Researcher: Which surface of the target, Rare lipoprotein A from Pseudomonadota, does this antibody Fv cover?

The target sequence is: MGLPVSGLASTYSDFFINKMTASGDIYTHAGFTAALLPRERWREVPLGTKLKLTYQGRSVIVKVNDRGAGDGSMARVLDLSRAAYASLTGIPLSAITDKTAGIINLQSIVIVPPNSALGPVSK

The starting design is: VH: QVQLVQSGAEVKKPGASVKVSCKASGYTFTDYQMNWMRQAPGQGLEWMGWIHIREGYYKYADKFQGRVTFTLDTSISTAYMELSRLRSDDTAVYYCAREDNDLNALDYWGQGTLVTVSS VL: DVVMTQSPLSLPVTLGQPASISCRSSQSLLTFDGSMLLHWYLQKPGQSPQLLIYKASNRFSGVPDRFSGSGSGTDFTLKISRVEAEDVGVYYCMQTFGSLYTFGQGTKLEIK

Backbone model:
């Protein structure tokens, strides 16, 4: 599996609300989704794959439903839905804006079974 | 006071490339997105693509995929559109227009840049 | 791609009379918050397009109230209650639903 085990993540801006993702989903801030930015080895990861992401003791399960547009930066590996970002950072969804959203360094990125429930993981 | 000023008219031969600039003023450049359109003489508007200014994401209309490139110089609040391997049917007025995230619409447009492709 | 179909393509109208322009999309433009990502532009002769109506029914700043928009998820209408000489030009609908935007073919409004 060519996925990174950790890496930098950003979050979707308000611009992307109601845009169609690569999988055909309509983007909302409330979903638990991510774009896996294009890399040669990561193109083989199917849309629909679920990932468990960990940041500073919090974990969230997201569905990969998008690819980054164009040639993504080597510095960033995922773009997270706003809700996934909020869950990992502990910042309330309503308090995150395009100007205040920062890049976070995910400590763990792991593929989980397809029947895993999306959203925050209790622990 | 929002203003998009495009570069001047260009005359090109088939097979060449053209790069049109769009300089923004009167607003925070990185808070909005940029779209590019064109309009052949006597024809309708045709969308070419958008670029997300802050993050650098872009989409191109399928028709232009492989021939169009959007770039930015945020230090001078300027967006660029480059179209390569020009053909005579690329003769058109090219427009930039900013996209407001709340409206999801193109609220301010540049003045247009005529590109003529002729042998 | 979402196909946007305008009718009529040519619209001669008498000054002071109402005008109506239709736009149909090949798929629904309705979002989860109830807004419809369909917009109307006017391109006056020799000018760049200007935004008239955004999200199906909202007038952009400075647009006269004789312009109104309405629609369902796939069928949209722009109405001008009383056409004035400065309304001459080509009207375009545009969708911004999803990642690939499209324009209708345009409706040329002329005074008879």
């Amino acid at each position: 599996m060519g996925l990174p085990v950790s890496g930098l993540a950003s979050t979707y801006s308000d611009f992307f609300i109601n845009k169609m993702t690569a999988s055909g989903d309509i983007y909302t801030h409330a979903g638990f989704t991510a774009a896996l930015l294009p890399r040669e080895r990561w193109r083989e990861v199917p849309l629909g794959t679920k990932l468990k992401l960990t940041y500073q003791g919090r974990s969230v399960i997201v569905k990969v439903n998008d690819r980054g547009a164009g040639d993504g930066s080597m510095a960033r590996v995922l773009d997270l839905s706003r809700a996934a970002y909020a869950s990992l950072t502990g910042i309330p969804l309503s308090a995150i804006t395009d100007k205040t959203a920062g890049i976070i360094n995910l400590q763990s990125i792991v593929i989980v079974p397809p029947n895993s429930a999306l959203g925050p993981v209790s622990k | 006071q929002v203003q998009l000023v495009q570069s001047g008219a260009e005359v090109k031969k088939p097979g060449a490339s053209v790069k049109v600039s769009c300089k923004a003023s009167g607003y925070t450049f990185t808070d909005y997105q940029m779209n590019w359109m064109r309009q052949a003489p006597g024809q309708g508007l045709e969308w070419m693509g958008w670029i997300h200014i802050r993050e650098g994401y872009y989409k191109y209309a399928d028709k232009f995929q492989g021939r169009v490139t959007f770039t930015l110089d945020t230090s001078i609040s300027t967006a660029y559109m480059e179209l390569s391997r020009l053909r005579s049917d690329d003769t058109a007025v090219y427009y930039c227009a900013r996209e407001d995230n709340d409206l999801n619409a193109l609220d301010y447009w540049g003045q247009g840049t005529l590109v003529t492709v002729s042998s | 791609d979402v196909v946007m179909t305008q009718s009529p393509l040519s619209l001669p109208v008498t000054l002071g009379q109402p005008a109506s322009i239709s736009c149909r999309s090949s798929q629904s433009l309705l979002t989860f918050d109830g807004s419809m990502l369909l917009h109307w532009y006017l391109q006056k002769p020799g000018q760049s397009p200007q935004l008239l109506i955004y999200k199906a029914s909202n007038r952009f700043s400075g647009v006269p109230d004789r312009f109104s928009g309405s629609g369902s998820g796939t069928d949209f209408t722009l109405k001008i209650s009383r056409v004035e000489a400065e309304d001459v030009g080509v009207y375009y609908c545009m969708q911004t639903f999803g990642s690939l935007y499209t324009f209708g073919q345009g409706t040329k409004l002329e005074i008879k």

Modeller: It covers a short helix carrying F15 and F16, strand residues N18, K19, M20 and I26, and a loop around G70. Target residues have no prefix, while H: and L: mark the antibody's heavy and light chains, each numbered sequentially. All structures and binding effects here are computed rather than measured, so they may be mistaken.

Researcher: What does H:E99 touch, and how does H:E99Q fare?

Modeller: The glutamate, in CDR-H3, rests against F15 and forms a salt bridge with K19. The replacement is expected to hurt, and the candidate cannot be placed reliably on the target. Glutamine has nearly the same shape but no charge, which suggests that the attraction to K19 matters.

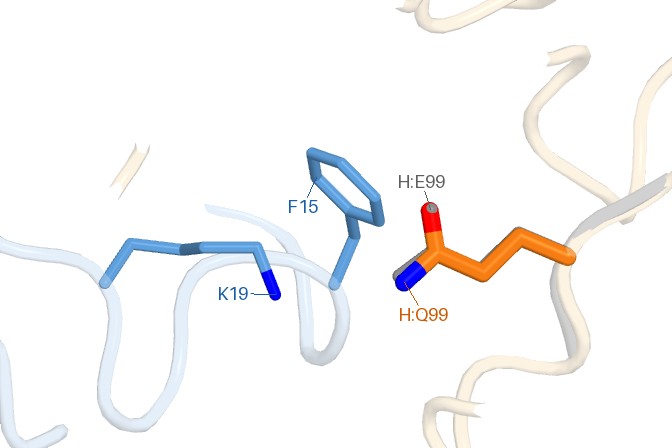
H:E99Q on the earlier pose beside F15 and K19, with the old side chain gray, the new one orange and target residues blue. Dashes in these pictures mark polar contacts in a single prediction; a bond that most other predictions lack is treated as absent in the text.

Researcher: What about L:F97E with L:S99F?

Modeller: In CDR-L3, L:F97 lies against I26 and L:S99 grazes M20. The pair is a poorer predicted binder than the start, with no dependable pose. Putting a charge beside I26 or a bulky ring beside M20 could each be costly. The start remains the reference, the best design so far.

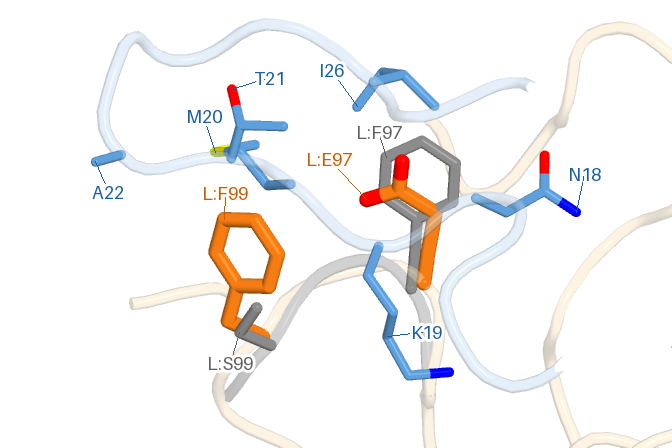
L:F97E and L:S99F on the earlier pose, near K19, M20 and I26.

Researcher: How do H:N104K and L:G98P do together?

Modeller: H:N104 in CDR-H3 only brushes K19, as L:G98 in CDR-L3 does M20. The modelled interface improves, and this becomes the reference. The lysine hydrogen-bonds to the backbone of D14, F15 and I17, despite the like charge of K19 nearby. The proline fits against K19, M20 and I26, though L:F97 loses I26. Both probably turn marginal positions into useful contacts, but their contributions cannot be separated.

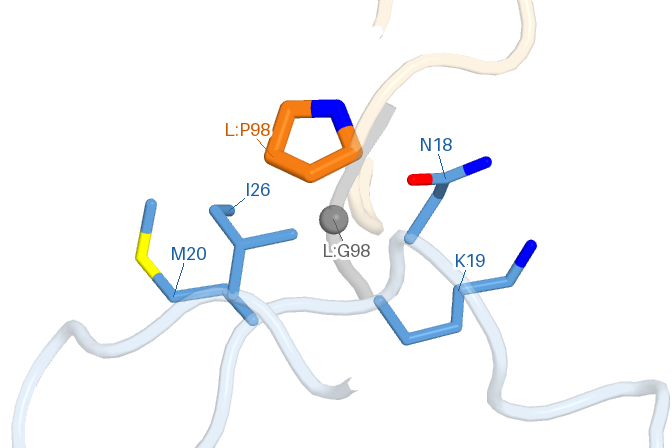
L:G98P with N18, K19, M20 and I26.

Researcher: What happens with H:H52I?

Modeller: In the reference, this CDR-H2 histidine hydrogen-bonds to S13 and touches F15 and F16. The candidate is predicted to bind more tightly and is carried forward. Isoleucine gives up the hydrogen bond but keeps both rings. The pose shifts, bringing H:W50 against F16 and A69 and H:R54 against D98, while H:E55 loses a salt bridge with R76. A fully nonpolar side chain plausibly suits the phenylalanines better.

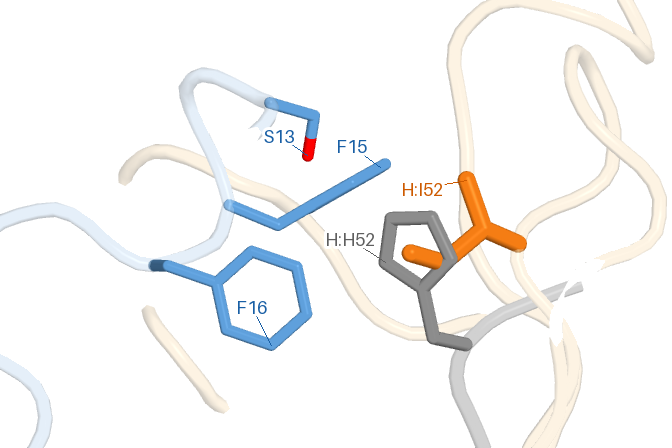
H:H52I with S13, F15 and F16.

Researcher: And L:T96D?

Modeller: This CDR-L3 threonine hydrogen-bonds to K19 through its backbone. The result is a large predicted loss, and the binding arrangement is uncertain. An acid near lysine sounds attractive, but K19 already pairs with H:E99. Aspartate may bring surplus charge or disturb the loop that positions the backbone bond.

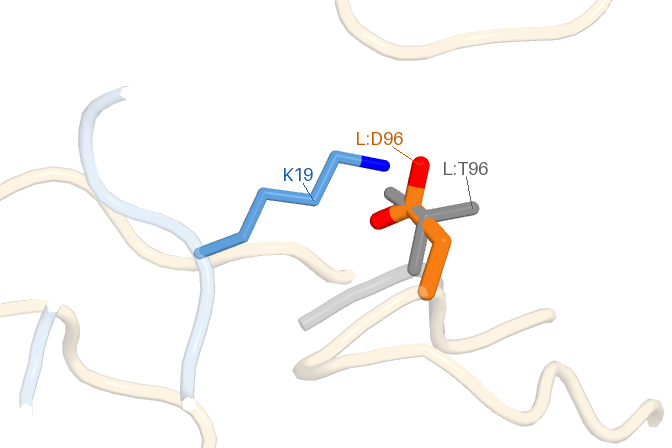
L:T96D on the earlier pose, beside K19.

Researcher: What comes of combining H:D31E and L:F32N?

Modeller: H:D31 in CDR-H1 just reaches K99, and L:F32 in CDR-L1 sits against I26 and T28. Together the replacements are expected to help, and both enter the reference. The glutamate has no lasting target contact, and the asparagine keeps only I26. Elsewhere, H:Y58 gains G72, while H:E55 comes near the like-charged D98. These contacts do not clearly explain the gain, and neither replacement can be credited alone.

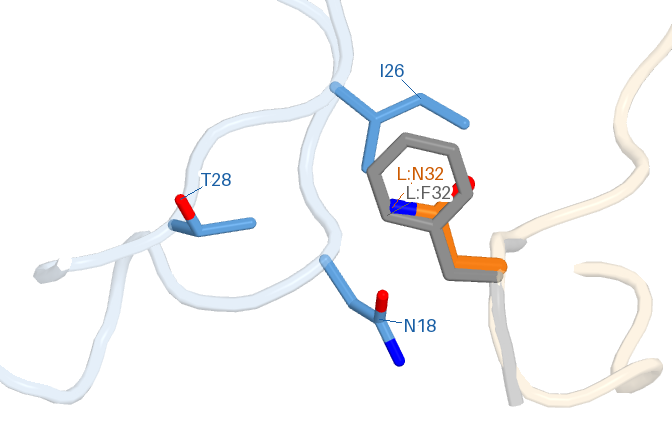
L:F32N with N18, I26 and T28.

Researcher: How does H:Y58T with L:F97W compare?

Modeller: H:Y58 in CDR-H2 lies along G70, D71 and G72, hydrogen-bonding to that loop's backbone. L:F97 now contacts K19, M20 and I26, and its backbone bonds to that of M20. This candidate is a far poorer predicted binder, without a trustworthy pose. Threonine may be too short to cover the loop, or tryptophan too large for the space by the strand, or both.

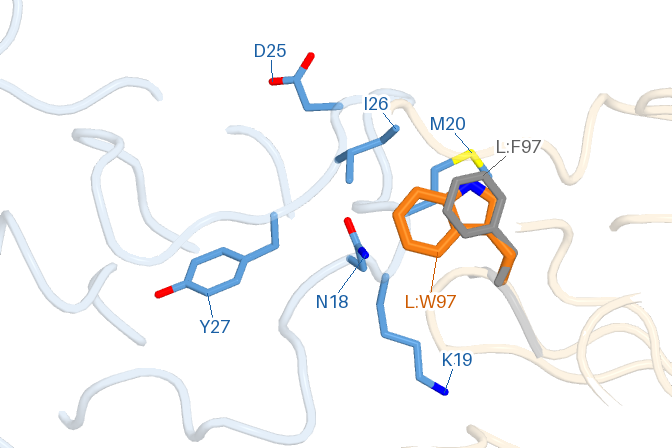
L:F97W on the earlier pose, near K19, M20 and I26.

Researcher: What about tyrosines at two heavy-chain positions, H:Q33Y and H:I52Y?

Modeller: H:Q33 in CDR-H1 touches F15, and H:I52 touches F15 and F16. The pair is expected to hurt badly, and no reliable placement emerges. F15 is already surrounded by antibody side chains, so the added rings probably crowd it, though either could be responsible.

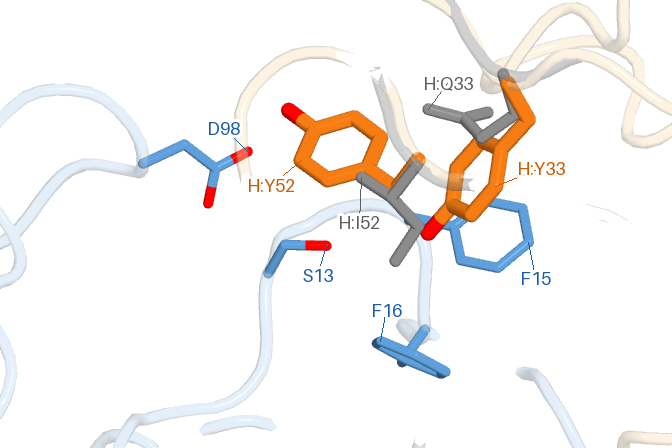
H:Q33Y and H:I52Y on the earlier pose, with S13, F15, F16 and D98.

Researcher: What does L:T31R do?

Modeller: The threonine, in CDR-L1, rests against N18. With arginine, the antibody is predicted to bind much more weakly, and its new contacts cannot be assigned with confidence. A long, charged side chain may not fit where a compact one sits.

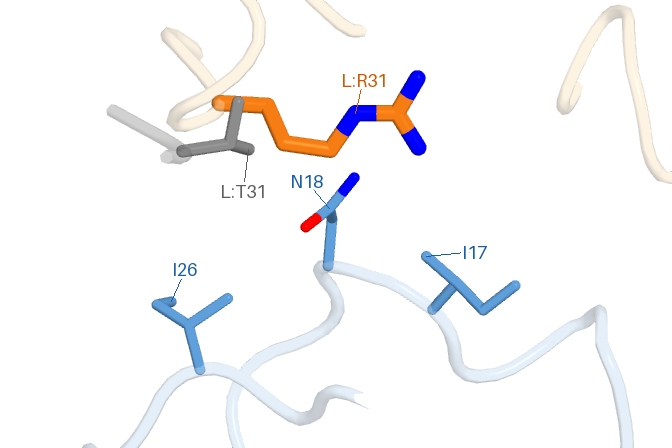
L:T31R with I17, N18 and I26.

Researcher: And L:T31Y at the same position?

Modeller: It replaces the same threonine next to N18. This too is a large predicted loss with an unresolved pose. Since tyrosine is neutral, bulk or the loss of threonine's particular fit is a likelier shared cause than charge.

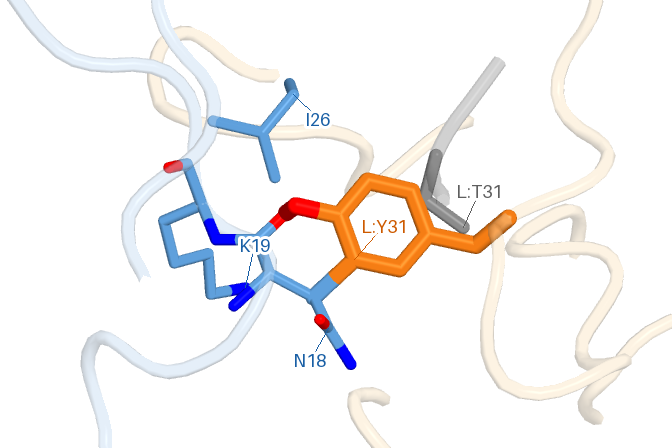
L:T31Y with N18, K19 and I26.

Researcher: How does L:Q27F fare?

Modeller: This CDR-L1 glutamine makes only glancing contact with M20. The modelled interface deteriorates sharply. Phenylalanine finds no steady partner on the target. Although H:E31 gains a salt bridge with K99, H:W50 loses A69, H:Y57 loses S10, and H:Y58 loses its hydrogen bond to G72. The effect may be indirect, as the local contacts do not account for it.

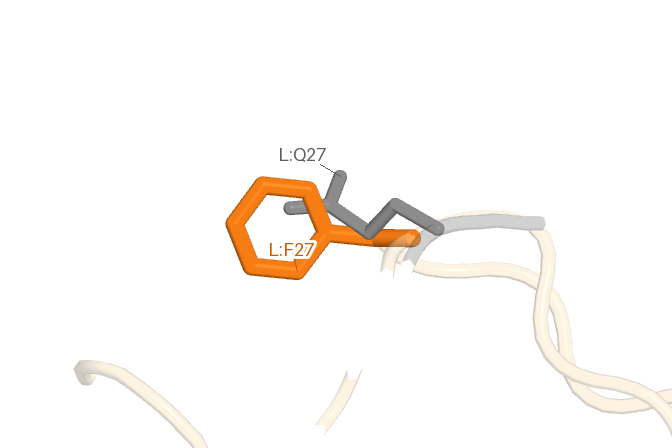
L:Q27F with the old binder laid onto the new pose and no target residue close enough to draw.

Researcher: What about lengthening a side chain with L:N32Q?

Modeller: The asparagine sits against I26. Glutamine makes a much poorer predicted binder. It merely skims T28, and the pose shifts: H:W50 leaves F16 and A69, which H:Y57 takes up, and H:R54 leaves D98. Size alone is an unlikely explanation, since the larger phenylalanine also reaches I26 from here. The placement of the amide may matter more.

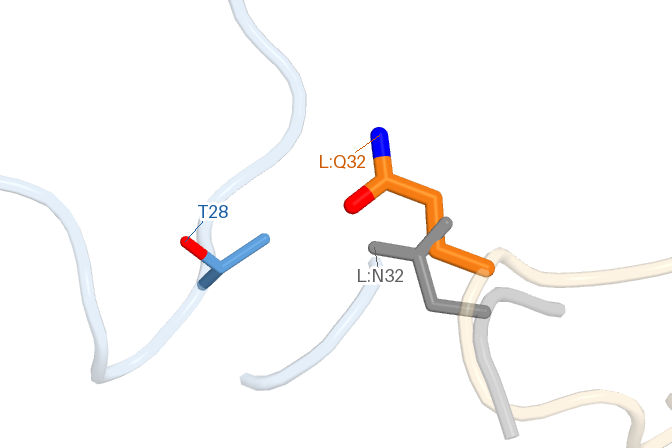
L:N32Q near T28, with the old binder laid onto the new pose.

Researcher: What happens with H:K59W?

Modeller: This CDR-H2 lysine hydrogen-bonds to the backbone of G68. The replacement is expected to hurt considerably, leaving the complex poorly defined. A rigid, bulky indole probably cannot reach that backbone the way a flexible lysine does.

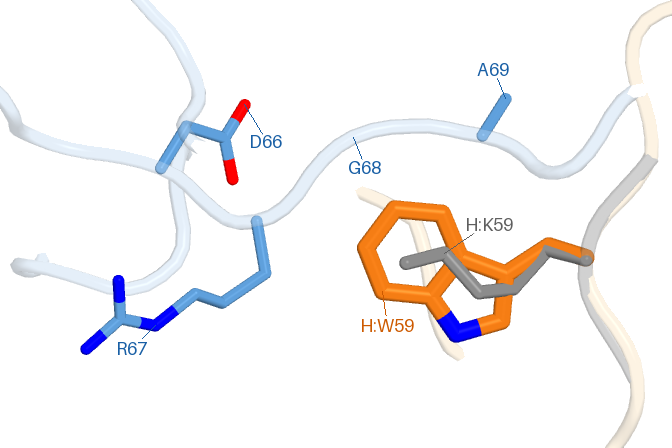
H:K59W on the earlier pose, with D66, R67, G68 and A69.

Researcher: And H:K104Y together with L:N32V?

Modeller: In the reference, H:K104 hydrogen-bonds to the backbone of F15 and I17, and L:N32 touches I26. The candidate is predicted to bind far more weakly. Tyrosine keeps the I17 bond and adds one to N18 but loses F15, while valine only brushes T28. The pose shifts, and H:W50 comes off F15, F16 and A69. New hydrogen bonds, including H:Q33 to K19, apparently do not repay the lost packing, though neither replacement can be singled out.

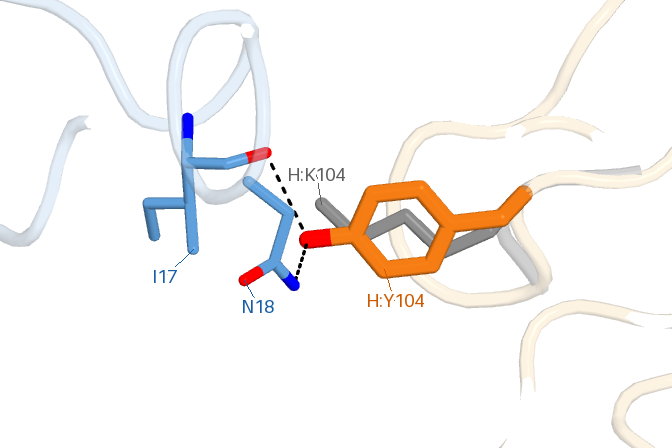
H:K104Y near I17 and N18, with the old binder laid onto the new pose.

Researcher: Which design comes out best overall?

Modeller: The one carrying H:D31E, H:H52I, H:N104K, L:F32N and L:G98P. It is a far better predicted binder than the start, and its interface is modelled with confidence.

Its sequence is: VH: QVQLVQSGAEVKKPGASVKVSCKASGYTFTEYQMNWMRQAPGQGLEWMGWIIIREGYYKYADKFQGRVTFTLDTSISTAYMELSRLRSDDTAVYYCAREDNDLKALDYWGQGTLVTVSS VL: DVVMTQSPLSLPVTLGQPASISCRSSQSLLTNDGSMLLHWYLQKPGQSPQLLIYKASNRFSGVPDRFSGSGSGTDFTLKISRVEAEDVGVYYCMQTFPSLYTFGQGTKLEIK

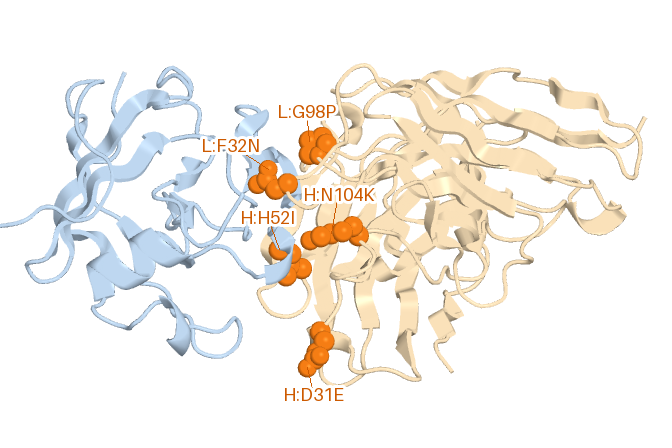
The whole final complex, with the target pale blue, the binder pale orange and side chains that differ from the start as orange spheres.

Researcher: So what does this target want from a binder?

Modeller: The predictions favor nonpolar cover for F15 and F16, from H:W50 and an aliphatic residue at H:52, and a negative charge at H:99 facing K19. Along M20 and I26 they favor L:F97 beside proline at L:98, the latter supported only in combination with lysine at H:104. Exposed target backbone appears important too: H:K104 bonds to F15 and I17, H:K59 to G68, and H:Y58 to G70 and G72. Near N18 and I26, the preferred design has compact polar residues, threonine at L:31 and asparagine at L:32.

The predictions argue against neutralizing H:99, placing aspartate at L:96 or glutamine at L:32, and putting bulky residues at L:27, L:31 or H:59. Extra rings around F15, and acid or tryptophan at L:97, also look unfavorable, though that evidence comes only from paired replacements.